# Substitutions in a nanobody against a Flavobacterium protein

The target is a polymerase beta nucleotidyltransferase domain-containing protein from Flavobacterium.

Target sequence: MFGIYPKSYKEILNIIDSCQSINEVIIYGSRAKGNYKEGSDIDITLLGEISKEDFSKLWHNLDDSYIPYKFDISIYNNLKSESLIEHIKRVGKTLYKRKY

Starting nanobody, numbered sequentially along the chain: EVQLVESGGGVVQPGRSLRLSCAASGFTSWYDLDHWVRQAPGKGLEWIGNILDGVPPKYNPSLKSLVTISRDDSTNTLYLQMNSLRAEDTAIYYCARDYEHYRVRRYDPEYFDSWGKGTLVTVSS

A model of the two together, with the target as the first chain:
Amino acid sequence: MFGIYPKSYKEILNIIDSCQSINEVIIYGSRAKGNYKEGSDIDITLLGEISKEDFSKLWHNLDDSYIPYKFDISIYNNLKSESLIEHIKRVGKTLYKRKY
Amino acid sequence: EVQLVESGGGVVQPGRSLRLSCAASGFTSWYDLDHWVRQAPGKGLEWIGNILDGVPPKYNPSLKSLVTISRDDSTNTLYLQMNSLRAEDTAIYYCARDYEHYRVRRYDPEYFDSWGKGTLVTVSS
Repeated sequence: MFGIYPKSYKEILNIIDSCQSINEVIIYGSRAKGNYKEGSDIDITLLGEISKEDFSKLWHNLDDSYIPYKFDISIYNNLKSESLIEHIKRVGKTLYKRKY
Repeated sequence: EVQLVESGGGVVQPGRSLRLSCAASGFTSWYDLDHWVRQAPGKGLEWIGNILDGVPPKYNPSLKSLVTISRDDSTNTLYLQMNSLRAEDTAIYYCARDYEHYRVRRYDPEYFDSWGKGTLVTVSS
């Protein structure tokens, strides 16, 4: 979904799931709004007390994959722009939520 | 705000090695993703590589035999080691840092969170 090929979508979720300190991932921007173009970034923000190891694992595994998309990754609690935080609250959609 | 200052540029003979430094100050995070980029006279920006703690450095395939990127977290300093320098390696060399928006598979330098002012390397006999 979000204009992401099903095979890529599944691979993205598998990589996120392997990072145990990531509790939730919110997708925002054009792919969440539905006005994306083919080359639009996958804009995601991470929720949880993200460990250094899990952040590096996520970044590396996405960068080193064959997934044909570009990503913009942020940590929600580290964001400083109020306009961005408001945008995420308004249009953000859950991409991943960890089940216990 | 993150400030980045490159140093170590200058005139060097072909075949020699040179190490550039990038001193970072201001805000520092555990998740700093650092890049080196260069611009030769009359040419566009060329991404050299990046480094993230816990991940092997990544390089532009066309440059990987020439360069090594390292980082000393205790001094918040990024390094670029260049070996067997050639005249075509003459360029302004920049460091850059992502610390809020971490790009994946995007090497377009205009999107980095902060940039240094650059240091000139001239390779000339």

Nothing here is measured: the structures and all effects on binding are computed predictions.

## Tyr31 to Phe

In what direction, if any, does Tyr31 to Phe move binding to the target?

Prediction: Neither way; it stays about level.

In CDR1, Tyr31 rests against target Phe55 and Ile75 and hydrogen-bonds to the backbone of target Ile50. Phe lacks the hydroxyl for that bond, but keeps both nonpolar contacts and also touches target Ile50, Ser51 and Lys52. The hydroxyl appears dispensable. The starting design stays.

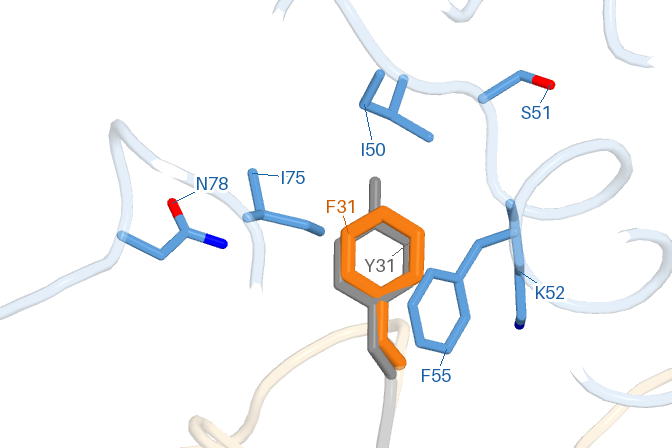
Tyr31 to Phe, with the old side chain in gray, the new one in orange, and target residues including Ile50, Phe55 and Ile75 in blue. Only one of the repeated predictions is pictured each time, with dashes for its possible hydrogen bonds; only those that persist from model to model count as bonds in the text.

## Gly54 to Leu and Tyr107 to His

What impact do Gly54 to Leu and Tyr107 to His have on binding strength?

Prediction: Binding strength increases.

Gly54 in CDR2 has no stable contact, whereas Leu reaches target Lys52 and Glu53. In CDR3, His107 gives up a glancing contact with target Asp63. Leucine lying along the carbon stems of two charged side chains may explain the gain, though neither substitution is tested alone. Both carry forward.

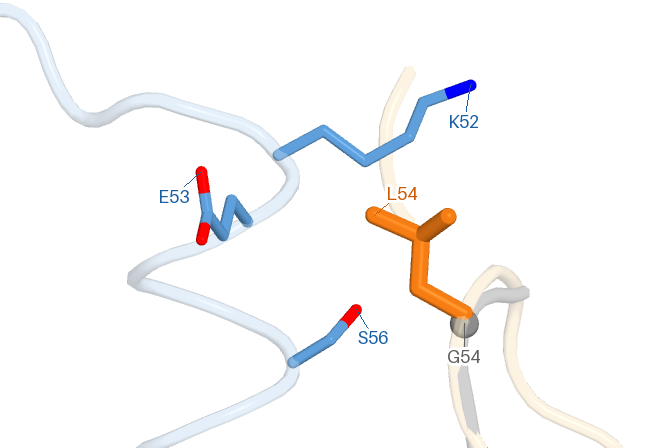
Gly54 to Leu beside target Lys52, Glu53 and Ser56.

## Arg105 to Gly and Arg106 to Pro

Do Arg105 to Gly and Arg106 to Pro leave binding unchanged?

Prediction: Yes, essentially unchanged.

Gly105 loses arginine's hydrogen bonds to target Asp63, Ser65 and Ile67. Pro106 still touches target Lys70, but removes both a salt bridge to target Asp41 and a positive charge close to that lysine. Relief of repulsion may offset the losses, or these CDR3 bonds may contribute little. Neither substitution is kept.

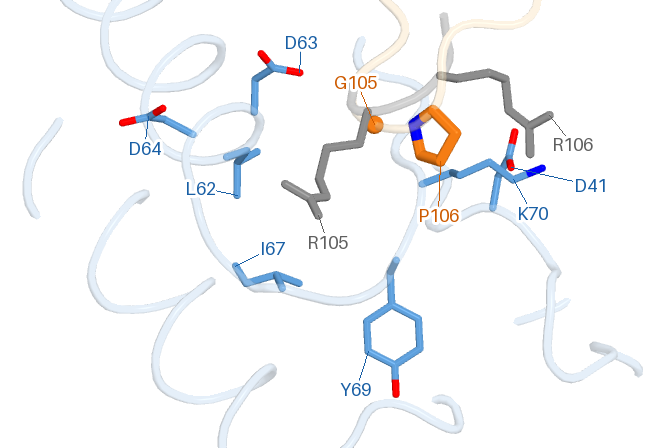
Arg105 to Gly and Arg106 to Pro near target Asp41, Asp63, Ile67 and Lys70.

## Tyr31 to Asp, Tyr102 to Val and Arg105 to Glu

Does binding get worse or better with these three substitutions?

Prediction: Far worse, most likely.

Beforehand, both tyrosines touch target Phe55, and Arg105 bonds to the target backbone. The variant cannot be placed reliably, so its contacts are unknown. Removing two rings from a nonpolar patch and putting an acid near backbone carbonyls could both hurt, but the effects cannot be separated. The variant is dropped.

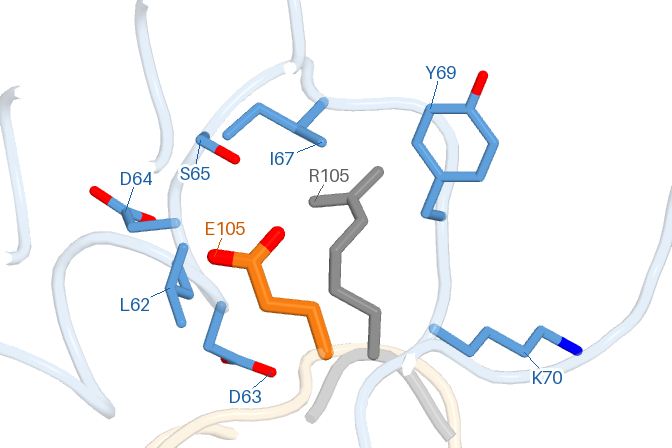
Arg105 to Glu, with the variant laid onto the earlier design's pose, near target Asp63, Ser65 and Ile67.

## Tyr102 to Ile

Can the Tyr102 to Ile variant out-bind the best design so far?

Prediction: No, it falls far short.

Tyr102 in CDR3 lies against target Phe55 and Ile73 and pairs with the Ile73 backbone. Ile preserves all of this and adds target Trp59, so its own contacts do not explain the drop. Nearby packing shifts, with binder Leu52 leaving target Phe55. Perhaps a short, branched side chain fills this space less well than a flat ring. Tyr102 stays.

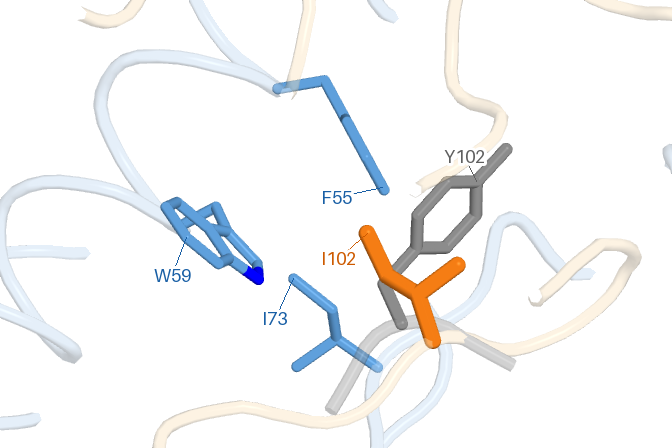
Tyr102 to Ile among target Phe55, Trp59 and Ile73.

## Trp30 to Glu

Which way, if at all, does Trp30 to Glu move binding?

Prediction: Upward.

Both side chains at this CDR1 position lean on target Lys52. Glu brings a negative charge near the lysine and replaces a bulky ring that has no other target partner. Charge complementarity is a reasonable inference, although no salt bridge appears in the model. Glu30 carries forward.

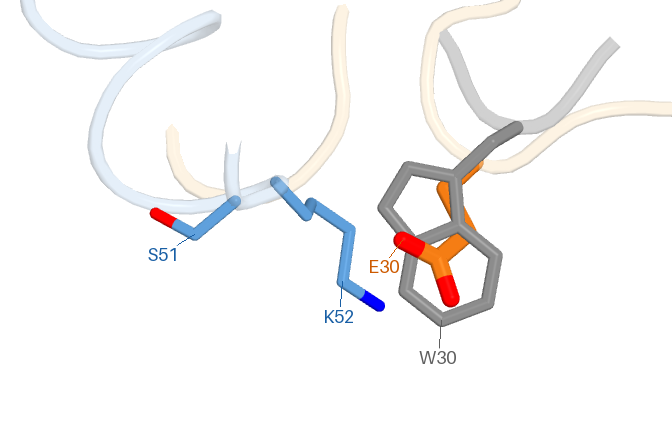
Trp30 to Glu next to target Ser51 and Lys52.

## Asn50 to Met

How does Asn50 to Met affect binding strength?

Prediction: Binding strength is about the same.

Asn and Met both touch target Trp59 from CDR2. Binder Val55 gains a contact with that ring, while binder Lys58 loses its hydrogen bond to target His60 and its salt bridge to target Asp64. The nonpolar gain and polar losses may cancel. Asn50 stays.

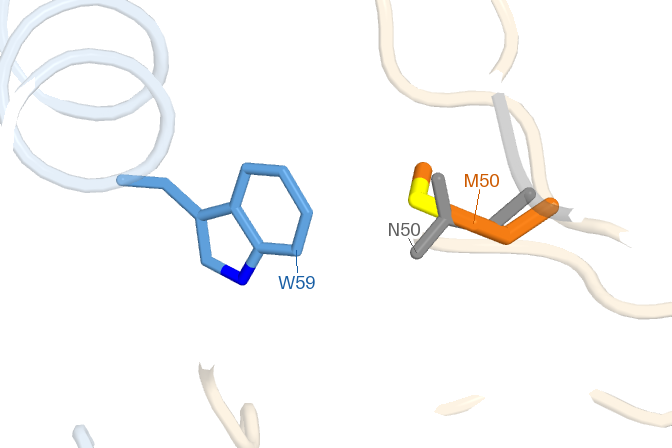
Asn50 to Met against target Trp59.

## Lys58 to Arg and Val104 to Tyr

Is binding unchanged by Lys58 to Arg and Val104 to Tyr?

Prediction: No, binding goes down.

Val104 in CDR3 nestles among target Trp59, Leu62, Asp63, Phe71 and Ile73. Tyr keeps the backbone bond to Phe71 but packs only against Trp59 and Asp63, suggesting that it is too large for the hollow. In CDR2, Arg58 retains salt bridges to target Asp63 and Asp64 but loses Trp59 and His60. Either substitution could be responsible, and both are dropped.

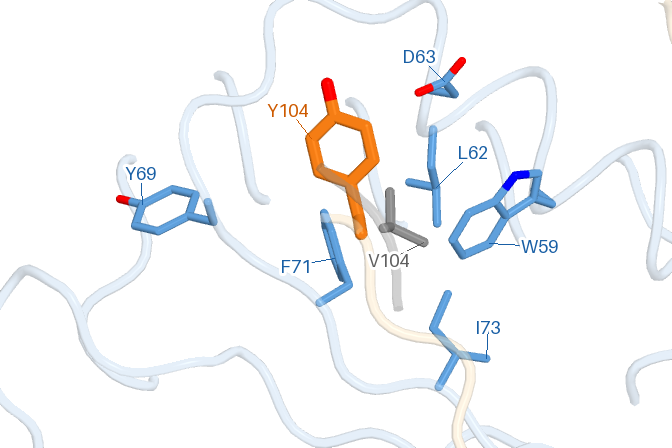
Val104 to Tyr amid target Trp59, Leu62, Phe71 and Ile73.

## Leu52 to Ile and Tyr102 to Arg

Is binding better or worse with Leu52 to Ile and Tyr102 to Arg?

Prediction: Much worse, most likely.

In CDR2, Ile52 holds on to target Phe55 and Trp59 but loses Ser56. Arg102 keeps Phe55 and the backbone bond to target Ile73, yet no longer packs against the latter. A charge probably suits this nonpolar patch poorly, though the altered branching at binder position 52 may also cost something. Neither is kept.

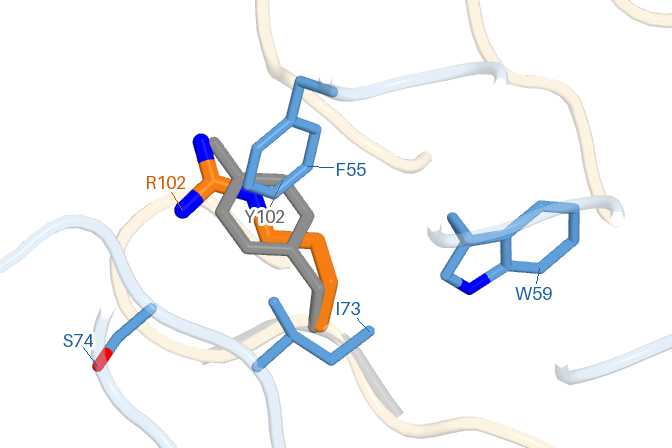
Tyr102 to Arg near target Phe55, Trp59, Ile73 and Ser74.

## Leu54 to His and Val55 to Ile

Can Leu54 to His with Val55 to Ile out-bind the best design so far?

Prediction: No, it falls short.

Leu54 covers target Lys52 and Glu53, whereas His only grazes the lysine. Val55 touches target Ser56 and His60, whereas Ile retains just His60. Both substitutions thin the contact between CDR2 and the target helix, which plausibly explains the decline. Leu54 and Val55 stay.

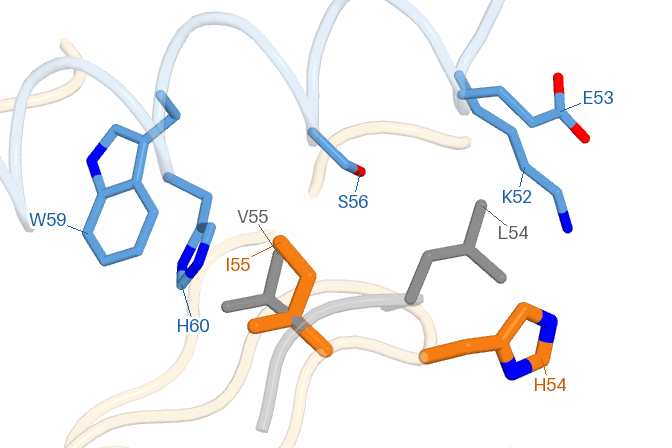
Leu54 to His and Val55 to Ile along target Lys52, Glu53, Ser56 and His60.

## Leu33 to Tyr

In what direction, if any, does Leu33 to Tyr shift binding?

Prediction: Sharply downward.

Either side chain meets target Trp59 from CDR1. With Tyr, however, binder Glu30, Asn50 and Leu52 lose contact with target Lys52, Trp59 and Ser56, respectively, while new contacts include target Lys80 and Ser81. The rigid, larger ring may nudge the binder into a poorer fit. It is not kept.

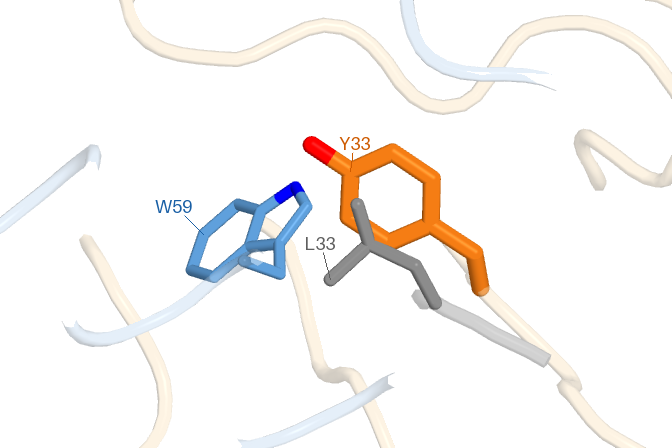
Leu33 to Tyr beside target Trp59.

## Leu33 to Met, Arg106 to Asn and Asp113 to Glu

What is the impact of these three substitutions on binding strength?

Prediction: Binding strength increases.

Met33 keeps the contact with target Trp59, and its flexible chain may adapt well to the ring. Asn106 gives up the salt bridge to target Asp41 and only brushes Lys70. Binder position 113 in CDR3 has no lasting contact either way. Elsewhere, binder Arg103 gains a salt bridge to target Asp72, and binder Arg105 reaches target Tyr66. No one substitution can take the credit, and all three carry forward.

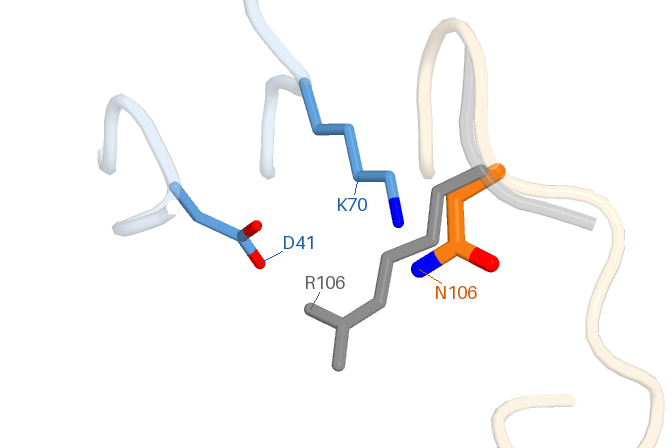
Arg106 to Asn near target Asp41 and Lys70.

## Tyr31 to Met

Does Tyr31 to Met leave binding unchanged?

Prediction: Yes, roughly unchanged.

Met loses the hydrogen bond and packing with target Ile50, but still covers target Phe55 and Ile75 and picks up Lys52. Together with the Phe variant, this suggests that a sizeable nonpolar side chain suffices here, with or without a ring. Tyr31 stays.

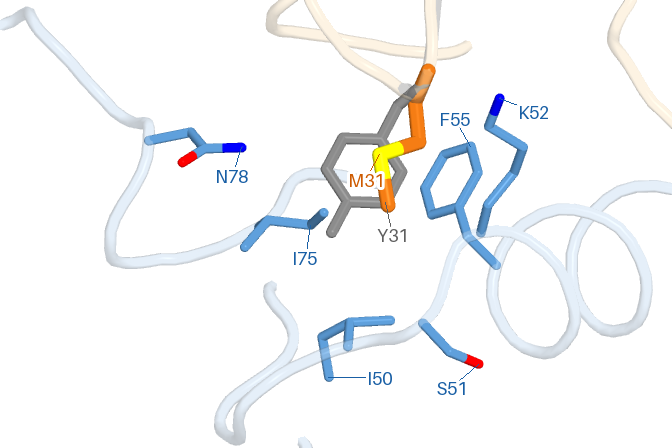
Tyr31 to Met among target Ile50, Lys52, Phe55 and Ile75.

## Asp53 to Gly and Asn106 to Arg

Does binding get worse or better with Asp53 to Gly and Asn106 to Arg?

Prediction: Worse, most likely.

Asp53 in CDR2 forms a salt bridge with target Lys52 and bonds through its backbone to target Ser56. Gly retains only a faint touch on the serine. Arg106 recovers its salt bridge to target Asp41, but binder Arg103 loses its own to that residue. The missing acid, a looser loop or competition between the arginines could each contribute. The variant is dropped.

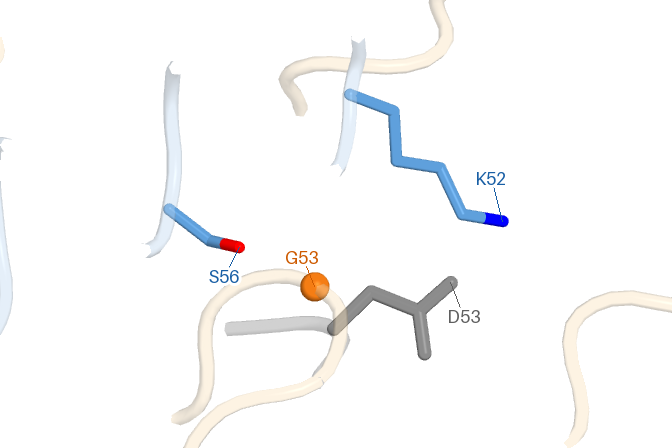
Asp53 to Gly beside target Lys52 and Ser56.

## Glu30 to Ile, Val55 to Pro and Arg105 to Lys

Can a variant with these three substitutions out-bind the best design so far?

Prediction: No, it roughly ties.

Ile30 still touches target Lys52. Pro55 loses target Ser56 and His60, though binder Pro56 takes over the histidine contact. Lys105 bonds to target Asp63 and Ser65 but no longer to Ile67. These positions may be tolerant, or gains may mask losses. None of the three is kept.

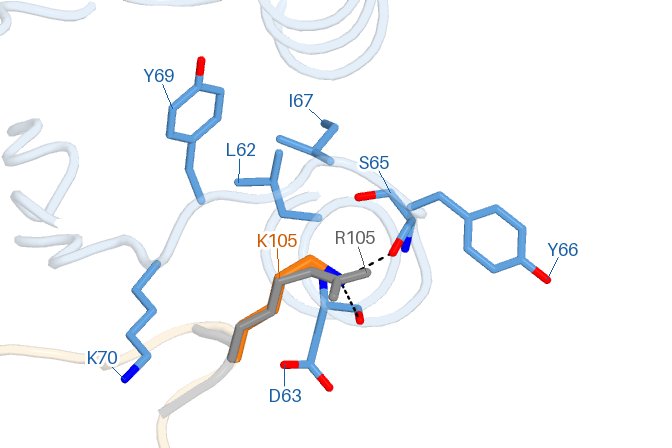
Arg105 to Lys near target Asp63, Ser65, Ile67 and Lys70.

## Leu52 to Tyr

Which way, if at all, does Leu52 to Tyr move binding?

Prediction: Steeply downward.

Leu52 spans Phe55, Ser56 and Trp59 on the target helix. Here Tyr loses Trp59, and the neighboring binder Asp53 loses its backbone bond to target Ser56. Leucine's size and shape seem to match this surface better than a long aromatic side chain does. Leu52 stays.

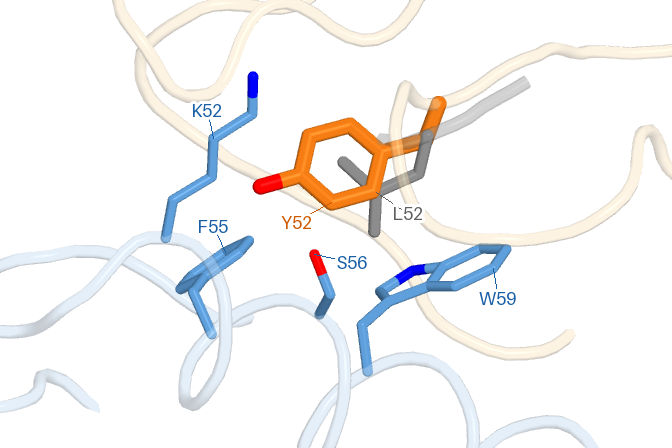
Leu52 to Tyr facing target Phe55, Ser56 and Trp59.

## Tyr31 to Phe and Arg105 to Asn

How do Tyr31 to Phe and Arg105 to Asn affect binding strength?

Prediction: Binding strength is essentially unaffected.

Phe31 again preserves packing on target Phe55 and Ile75 without the bond to Ile50. Asn105 keeps its backbone bond to target Asp63 and trades the bonds to Ser65 and Ile67 for one to the backbone of target Tyr69. A positive charge appears unnecessary at binder position 105. Neither substitution is kept.

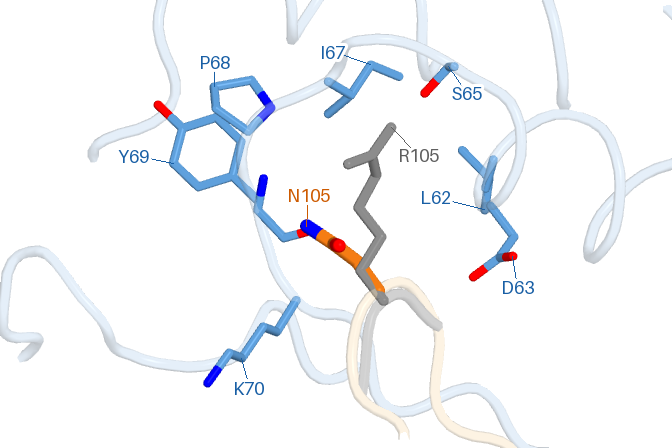
Arg105 to Asn near target Asp63, Ser65, Ile67 and Tyr69.

## Leu52 to Val, Asp53 to Pro and Glu100 to Pro

Do these three substitutions leave binding unchanged?

Prediction: No, binding goes down a long way.

The shorter Val52 no longer reaches target Phe55. Pro53 touches target Lys52 but cannot form the salt bridge. In CDR3, Pro100 keeps target Leu79 while losing both packing and a hydrogen bond with target Lys80. Each substitution removes something, and the prolines may also constrain their loops, so no single cause stands out. All are dropped.

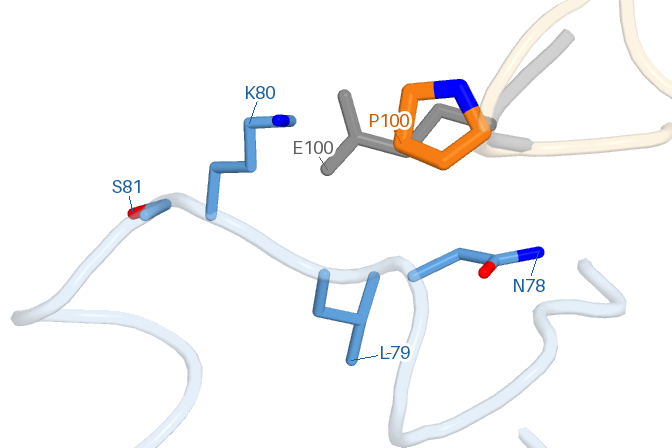
Glu100 to Pro beside target Asn78, Leu79, Lys80 and Ser81.

## Leu52 to Tyr, Asp53 to Tyr and Tyr102 to Ile

Is binding better or worse with these three substitutions together?

Prediction: Worse, most likely.

Tyr52 retains target Phe55, Ser56 and Trp59 this time. Tyr53 lies against target Lys52 and Glu53 without a salt bridge. Ile102 keeps its backbone bond but exchanges packing on target Ile73 for Trp59. The decline is smaller than Tyr52 or Ile102 gives alone in the earlier variants, which suggests that their effects do not simply add. The variant is dropped.

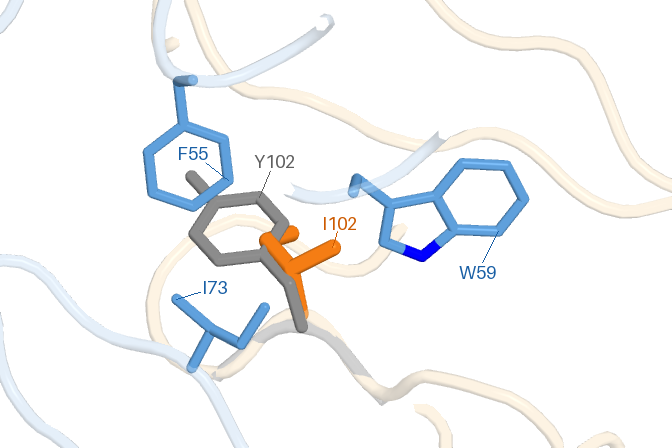
Tyr102 to Ile beside target Phe55, Trp59 and Ile73.

## The best design and what this target favors

The best design overall carries Trp30 to Glu, Leu33 to Met, Gly54 to Leu, Arg106 to Asn, Tyr107 to His and Asp113 to Glu. It is predicted to bind far better than the starting nanobody, and its interface is modelled with confidence.

Final sequence: EVQLVESGGGVVQPGRSLRLSCAASGFTSEYDMDHWVRQAPGKGLEWIGNILDLVPPKYNPSLKSLVTISRDDSTNTLYLQMNSLRAEDTAIYYCARDYEHYRVRNHDPEYFESWGKGTLVTVSS

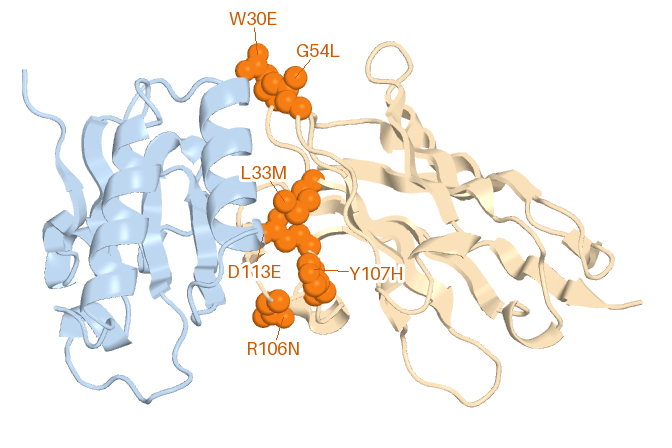
The whole final complex, with the target in pale blue, the binder in pale orange and side chains that differ from the start as orange spheres.

The predictions favor a closely fitted nonpolar core over target Phe55, Trp59 and Ile73. On the binder, that means Leu at 52, Tyr at 102, Met or Leu at 33 and probably a compact residue such as Val at 104. Positions 102 and 104 also pair their backbones with the target strand at Ile73 and Phe71. Binder position 31 accepts Tyr, Phe or Met.

Around that core, the predictions favor acids at binder positions 30 and 53, near target Lys52, and Leu at 54 against the same helix. Only Glu30 is tested alone, and Ile there ties within a combined variant. Binder Lys58 and Arg103 meet target acids, while binder Glu100 and His101 hydrogen-bond to target Lys80 and Asp72, though no variant isolates these contributions. Binder positions 105 and 106 appear tolerant and need no positive charge.

The clearest things to avoid are Tyr at binder position 33 or 52 and Ile at 102, each of which gives a large predicted loss alone. Combined variants also caution against a charge at 31 or 102, Ile or Val at 52, a bulky ring at 104 and removal of Asp53.